# Nanobody substitutions against an HTH hxlR-type domain-containing protein

The target was an HTH hxlR-type domain-containing protein from Rhodocyclales.

Target sequence: MPLRPKPATQPPLPHDCPLEDVLSLLAGAWTVQILWFLRAGPRRFGDLRRDLARVSTKVLTNRLRVMQAHGLLVRQVLPSNPPQVEYSLTALSRELEPVLNSMEAVARRLKQHRPPRQEG

Starting nanobody, numbered sequentially along its chain: EVQLVESGGGLVQPGGSLRLSCAASGSISSIHYMAWYRQAPGKGRELVAGILPRGLKIYADSVKGRFTISRDNAKNTLYLQMNSLRPEDTAVYYCAFIKPIGGGGDYYPYWGQGTLVTVSS

The predicted pose of the binder on its target:
């Protein structure tokens, strides 16, 4: 179980594999779902809570804070009365949209499919 | 338990360059993500550049080609080389080191105090 092969004995592990870094951005409960719902445009905290089957306020607050720190979303206070807070995607998150689209397409196919049947 | 100190900010003319540094100390052995953010007056804090553990570098569109993020793991220091500076780059720049919390994909951001960059003639 070597973590890193020695030179000239085994092929080296992909040291610069960007997939692991991208996966770490998507890690954690609700991250992908939040990105999915923000594709339609900015949403307020309450909108996201309803979108996510009423995720707890504490869980959602923490997740949004982490996602903001990762640069996945922007939190903006709107100049309204009363002030309103919106969350929206960043350019980084927009680059991830093809991944989200593919995941959604696969999920739809799996939901619509039953185990294959012999067709005549 | 992670302390971050930014330096290198200042006043510079448009077209000029600055190099920001962020020195980290404390319990930094498990840092996941290192990044620079900025906050202009009246605006939200936005990502400028980030570097992930395997070396993937992320840049805001507004700074691509002008700014370069890098790190020196031996010195626990994060850098931002800012070239071709413009007045709209004026902001307080913050470094952030993101540390994992537990094993469930949760993270805790540590922020520095910020360093002011002013780009004006």
């Amino acid at each position: 179980m070597p973590l890193r092969p020695k030179p000239a004995t085994q092929p080296p592990l992909p040291h610069d594999c960007p997939l692991e870094d991208v996966l770490s951005l998507l890690a954690g409960a609700w991250t992908v779902q939040i990105l999915w719902f923000l594709r339609a445009g900015p949403r307020r905290f309450g909108d996201l809570r309803r979108d996510l089957a009423r995720v707890s306020t504490k869980v959602l607050t923490n997740r949004l804070r982490v996602m903001q720190a990762h640069g996945l979303l922007v939190r903006q206070v709107l100049p309204s009365n009363p002030p309103q807070v919106e969350y929206s995607l960043t350019a980084l998150s927009r680059e991830l949209e093809p991944v989200l689209n593919s995941m959604e397409a696969v999920a739809r196919r799996l939901k619509q499919h039953r185990p294959p049947r012999q067709e005549g | 338990e992670v302390q971050l100190v930014e330096s290198g900010g200042g006043l510079v003319q448009p077209g000029g360059s600055l190099r920001l540094s962020c020195a980290a100390s404390g319990s930094i052995s498990s840092i996941h993500y290192m990044a620079w953010y900025r906050q202009a007056p009246g605006k939200g804090r936005e990502l400028v550049a980030g570097i992930l553990p395997r070396g993937l570098k992320i840049y805001a569109d507004s700074v691509k080609g002008r700014f370069t993020i890098s790190r020196d793991n031996a010195k626990n220091t994060l850098y931002l080389q800012m070239n071709s500076l413009r007045p709209e780059d004026t902001a307080v720049y913050y470094c952030a080191f993101i540390k994992p919390i537990g094993g469930g994909g949760d993270y805790y951001p540590y922020w520095g105090q910020g360093t002011l960059v002013t780009v004006s003639s």

All structures and changes in binding described here were computed, not measured.

## I58V

The binder bearing I58V was predicted to underperform the parent sequence, here the starting design. The binder's Ile58, in CDR2, had packed against the target's Leu92, whereas the valine variant could not be placed reliably on the target. Valine is one carbon shorter, so it may have fallen short of that hydrophobic contact. The substitution was dropped.

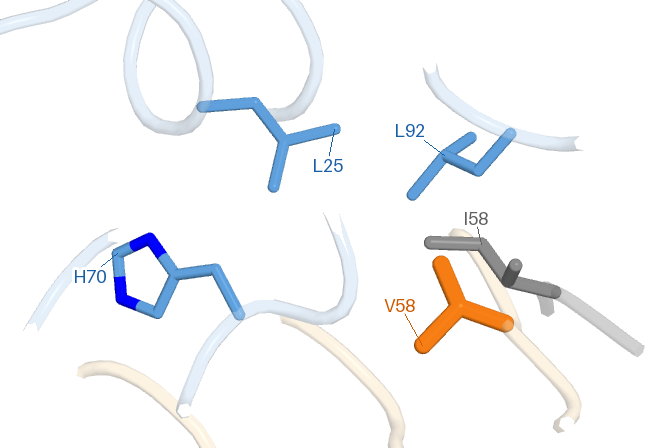
I58V near the target's Leu25, His70 and Leu92, with the old side chain in gray, the new one in orange and target residues in blue. These views use one predicted model apiece and draw its polar contacts as dashes; some don't hold up in repeat predictions, and the text doesn't count them.

## I101V

I101V appeared to leave predicted affinity about where it was. Neither isoleucine nor valine at this CDR3 position made lasting contact with the target, which probably explains the tolerance. Elsewhere, hydrogen bonds from the binder's Tyr33 and Tyr37 to the target backbone at His70 and Gly71, respectively, disappeared without evident cost. The parent sequence was retained.

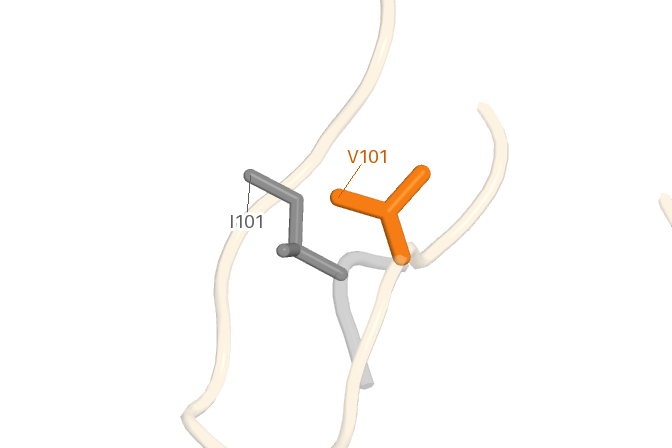
I101V, with no target residue close enough to be drawn.

## I58S/D106S

The computed effect of I58S/D106S was strongly unfavorable for binding. In the parent sequence, Ile58 lay against the target's Leu92, and Asp106 in CDR3 formed a salt bridge with the target's Arg63. The variant had no dependable pose. Small, neutral serine offers neither hydrophobic bulk nor charge, so either loss could have been responsible. Both substitutions were discarded.

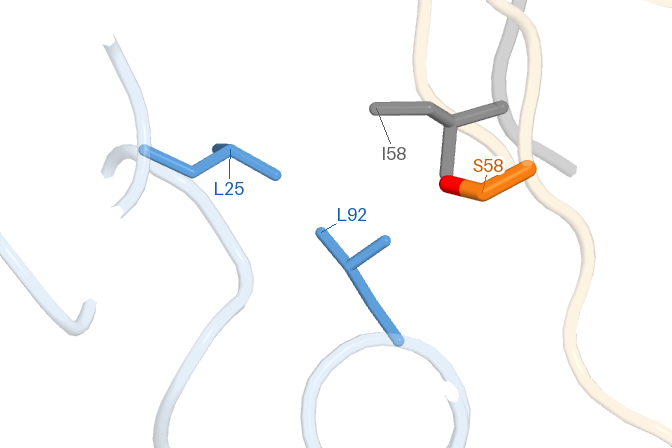
I58S beside the target's Leu25 and Leu92.

## G105S/Y107H

In the modelled complex, G105S/Y107H was an affinity-reducing change. The backbone of the binder's Gly105 had hydrogen-bonded to the target's Arg63, while Tyr107 rested on the target's Val66 and His70. The variant's placement was too uncertain to assign contacts. Serine may have restricted the CDR3 backbone, or the smaller, more polar histidine may have packed less well. Neither was kept.

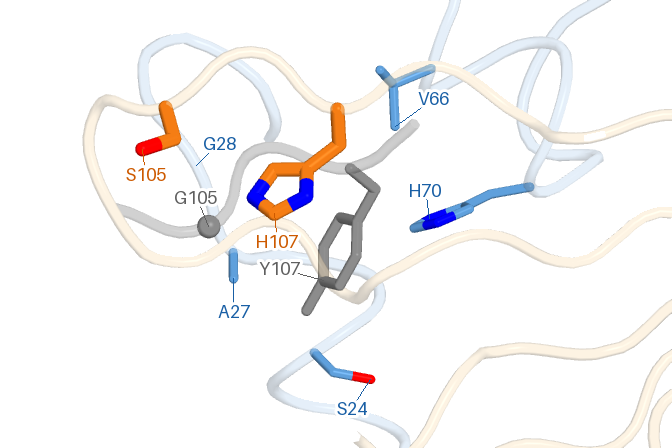
Y107H and G105S with the target's Ser24, Ala27, Gly28, Val66 and His70.

## P53K/Y108T

Introducing P53K/Y108T was predicted to raise binding to the target. In CDR2, Lys53 only grazed the target's Asp21, as proline had. In CDR3, Tyr108 had brushed the target's Arg65, and threonine made no persistent contact. These contacts did not explain the gain. A positive charge near the acidic Asp21 might have helped, but neither substitution was tested alone. The pair entered the parent sequence.

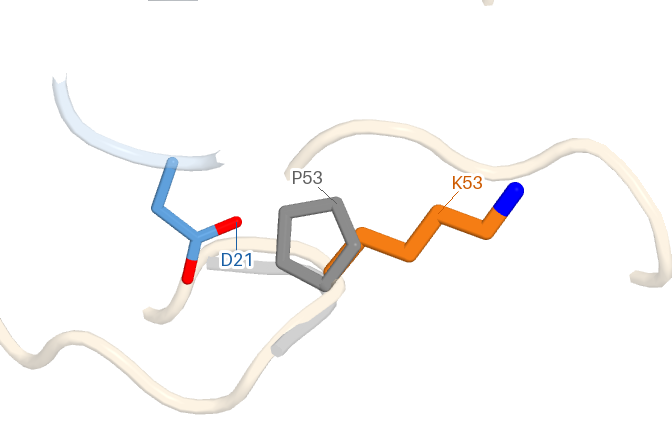
P53K next to the target's Asp21.

## Y33K/G104M

The binder carrying Y33K/G104M fell behind the parent sequence in predicted binding. Lys33 in CDR1 still lay against the target's His70, as tyrosine had. In CDR3, Gly104 had lightly touched the target's Gly28, Ala29 and Arg63, and methionine kept only the faint contacts with Gly28 and Arg63. So little changed that the cause was unclear, although losing either an aromatic ring or a flexible glycine could have mattered. The pair was set aside.

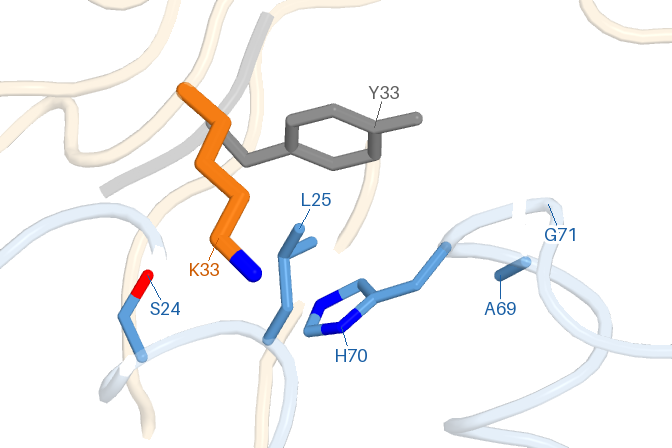
Y33K among the target's Ser24, Leu25, Ala69, His70 and Gly71.

## I98L

I98L seemed to leave modelled affinity higher. In the current parent sequence, Ile98 in CDR3 only skimmed the target's Ala69, whereas leucine packed against both Ala69 and His70. The backbone of the binder's Gly104 also gained a hydrogen bond to the target's Arg63. Leucine branches farther from the backbone than isoleucine, which may have placed its bulk closer to the target helix. I98L was carried forward.

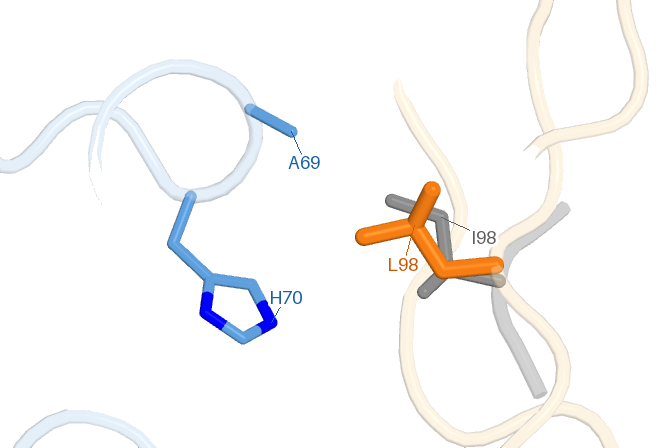
I98L facing the target's Ala69 and His70.

## L52S

For L52S, the predicted effect on binding was highly unfavorable. The binder's Leu52, in CDR2, had been seated against the target's Asp21 and Leu25, and with serine no trustworthy complex emerged. A short, polar side chain probably left this helical patch uncovered. Leucine was retained.

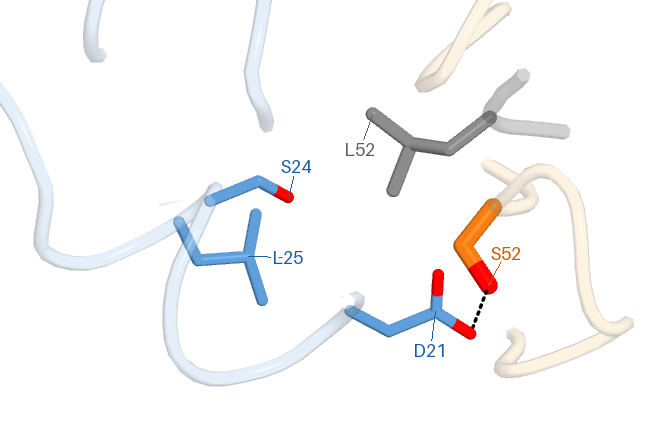
L52S with the target's Asp21, Ser24 and Leu25.

## L52E/I58L

The L52E/I58L variant sharply reduced computed affinity. The binder's Leu52 had contacted the target's Asp21 and Leu25, and Ile58 by now reached both Leu25 and Leu92. The variant's position on the target was unresolved. Glutamate would bring a negative charge beside Asp21 and onto a hydrophobic surface, a plausible penalty, but the altered branching at position 58 could also have contributed. Neither substitution was adopted.

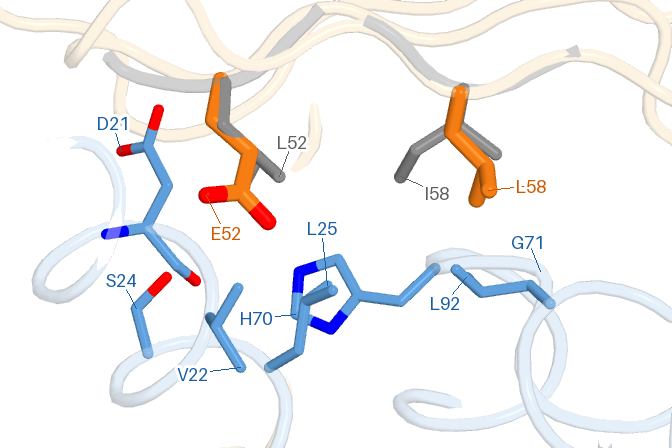
I58L and L52E laid onto the earlier design's pose, with the target's Asp21, Val22, Ser24, Leu25, His70, Gly71 and Leu92.

## R54N/P109D

Introducing R54N/P109D was expected to lower binding greatly. Arg54 in CDR2 had packed along the target's His15, Glu20 and Asp21, hydrogen-bonding to the His15 backbone and, through its own backbone, to Asp21. Pro109 in CDR3 had no stable contact in this parent sequence. The variant yielded no reliable arrangement. Asparagine lacks the reach and charge that suit arginine to this acidic patch, though replacing proline might also have disturbed CDR3. The pair was rejected.

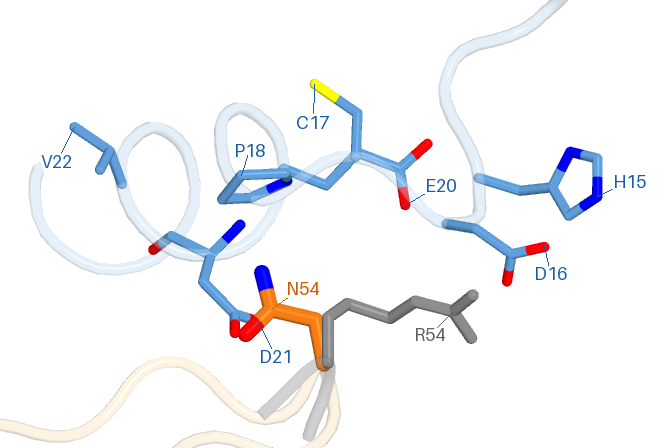
R54N laid onto the earlier design's pose, near the target's His15, Asp16, Cys17, Pro18, Glu20, Asp21 and Val22.

## L52K

The binder bearing L52K was predicted to perform far below the parent sequence. Leucine had covered the target's Asp21 and Leu25, but the lysine variant could not be positioned with confidence. Although lysine could in principle pair with Asp21, this result, like those with serine and glutamate, suggested that the site needed hydrophobic packing. Leu52 stayed.

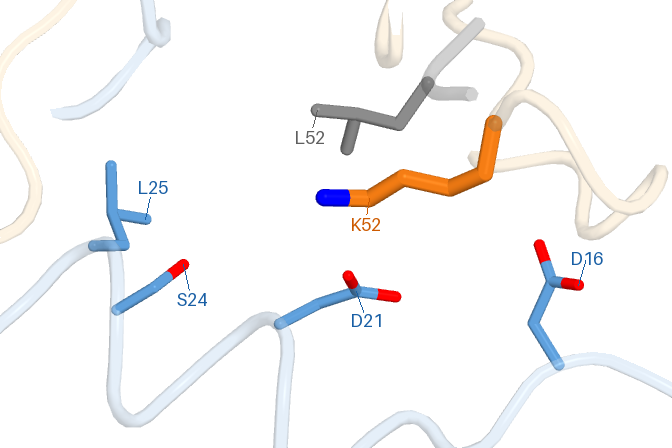
L52K alongside the target's Asp16, Asp21, Ser24 and Leu25.

## D106I

D106I appeared to leave predicted affinity much lower. The binder's Asp106 had made a hydrogen bond to the target's Asn62 and a salt bridge with its Arg63, whereas isoleucine merely brushed Asn62 and Val66. The binder's Gly105 also lost its backbone hydrogen bond to Arg63, and a new salt bridge between the binder's Asp61 and the target's Arg94 did not compensate. The carboxylate probably anchored this part of CDR3, consistent with the earlier variant containing D106S. Aspartate was kept.

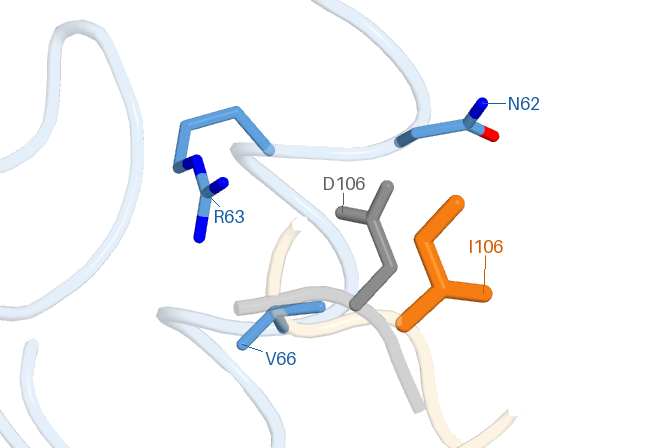
D106I opposite the target's Asn62, Arg63 and Val66.

## L98F

The modelled effect of L98F was favorable for binding. Leucine had packed against the target's Ala69 and His70, while phenylalanine packed against Ala69 alone, and the binder's Ile58 lost contact with the target's Leu25. The contacts therefore did not account for the improvement, although a broad ring may have covered the small alanine more effectively. Phe98 joined the parent sequence.

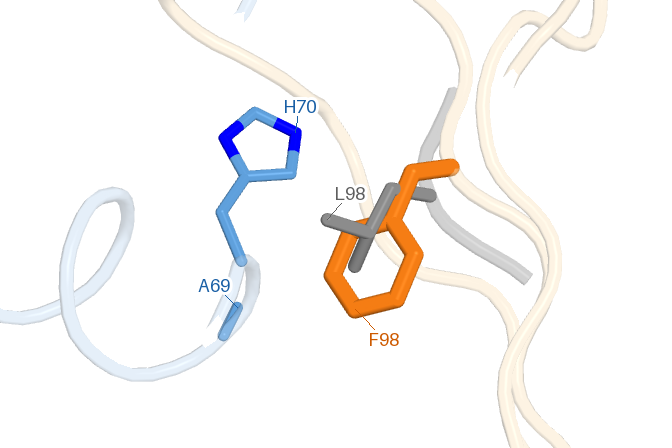
L98F by the target's Ala69 and His70.

## Y107S

In the prediction, Y107S was a severely affinity-reducing change. The binder's Tyr107 had lain across the target's Val66 and His70, and the serine variant had no well-defined pose. Serine keeps a hydroxyl but lacks the ring, so the large aromatic surface was probably what mattered, in keeping with the earlier variant containing Y107H. Tyrosine remained.

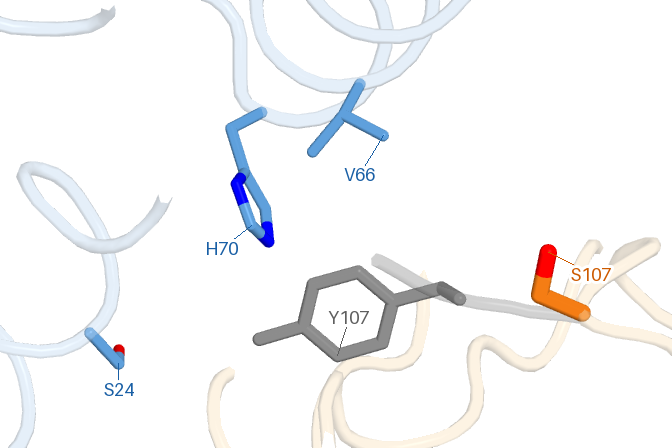
Y107S laid onto the earlier design's pose, with the target's Ser24, Val66 and His70.

## L52F

Introducing L52F was predicted to leave binding essentially intact. Phenylalanine preserved leucine's contacts with the target's Asp21 and Leu25 and added one with His70, while the salt bridge between the binder's Lys64 and the target's Glu95 was lost. The site thus seemed to accept another large hydrophobic residue without rewarding the extra size. The parent sequence was unchanged.

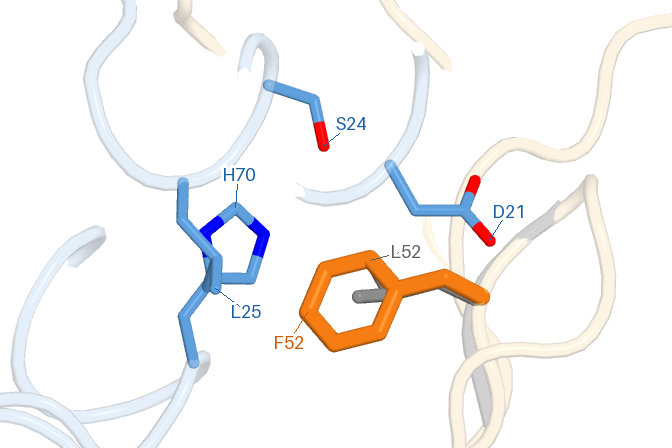
L52F amid the target's Asp21, Ser24, Leu25 and His70.

## The resulting design and what the target favored

The best design carried P53K/I98F/Y108T relative to the start, with position 98 having passed through leucine. Its predicted binding was far better than that of the starting nanobody, and its modelled interface was moderately confident.

Final sequence: EVQLVESGGGLVQPGGSLRLSCAASGSISSIHYMAWYRQAPGKGRELVAGILKRGLKIYADSVKGRFTISRDNAKNTLYLQMNSLRPEDTAVYYCAFFKPIGGGGDYTPYWGQGTLVTVSS

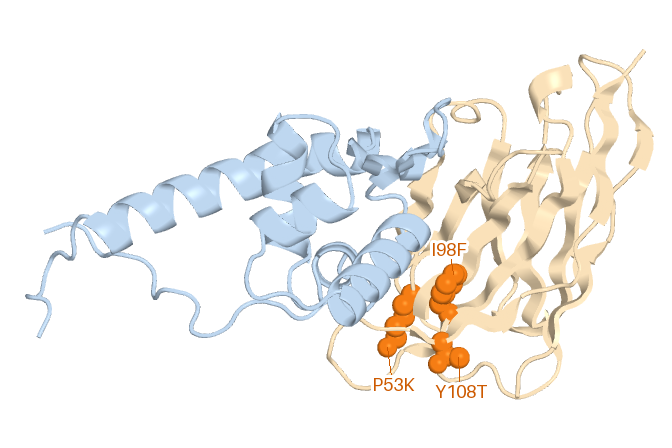
The whole final complex, with the target in pale blue, the binder in pale orange and side chains that differ from the start as orange spheres.

In CDR2, the predictions favored a large hydrophobic residue, leucine or phenylalanine, at position 52 against the target's Asp21 and Leu25, and isoleucine over valine at 58 against the target's Leu92. The binder's Arg54 paired with the target's Glu20, while the backbone of binder residues 54 to 56 hydrogen-bonded to the target's Asp21. Arginine looked worth keeping, though it was never replaced alone.

In CDR3, they favored phenylalanine at 98 over the target's Ala69, aspartate at 106 beside its Arg63, and tyrosine at 107 across its Val66 and His70. The binder's Gly104 and Gly105 added backbone hydrogen bonds to that same arginine. Outside these loops, the binder's Tyr33 and Tyr37 contacted the target's Ala69, and its Lys64 paired with the target's Glu95. Lys53 and Thr108 were favored as a pair, while position 101 tolerated valine.

The changes to avoid, according to the predictions, were small polar or charged residues at binder position 52, shortening Ile58, removing the carboxylate at 106 and losing the aromatic ring at 107.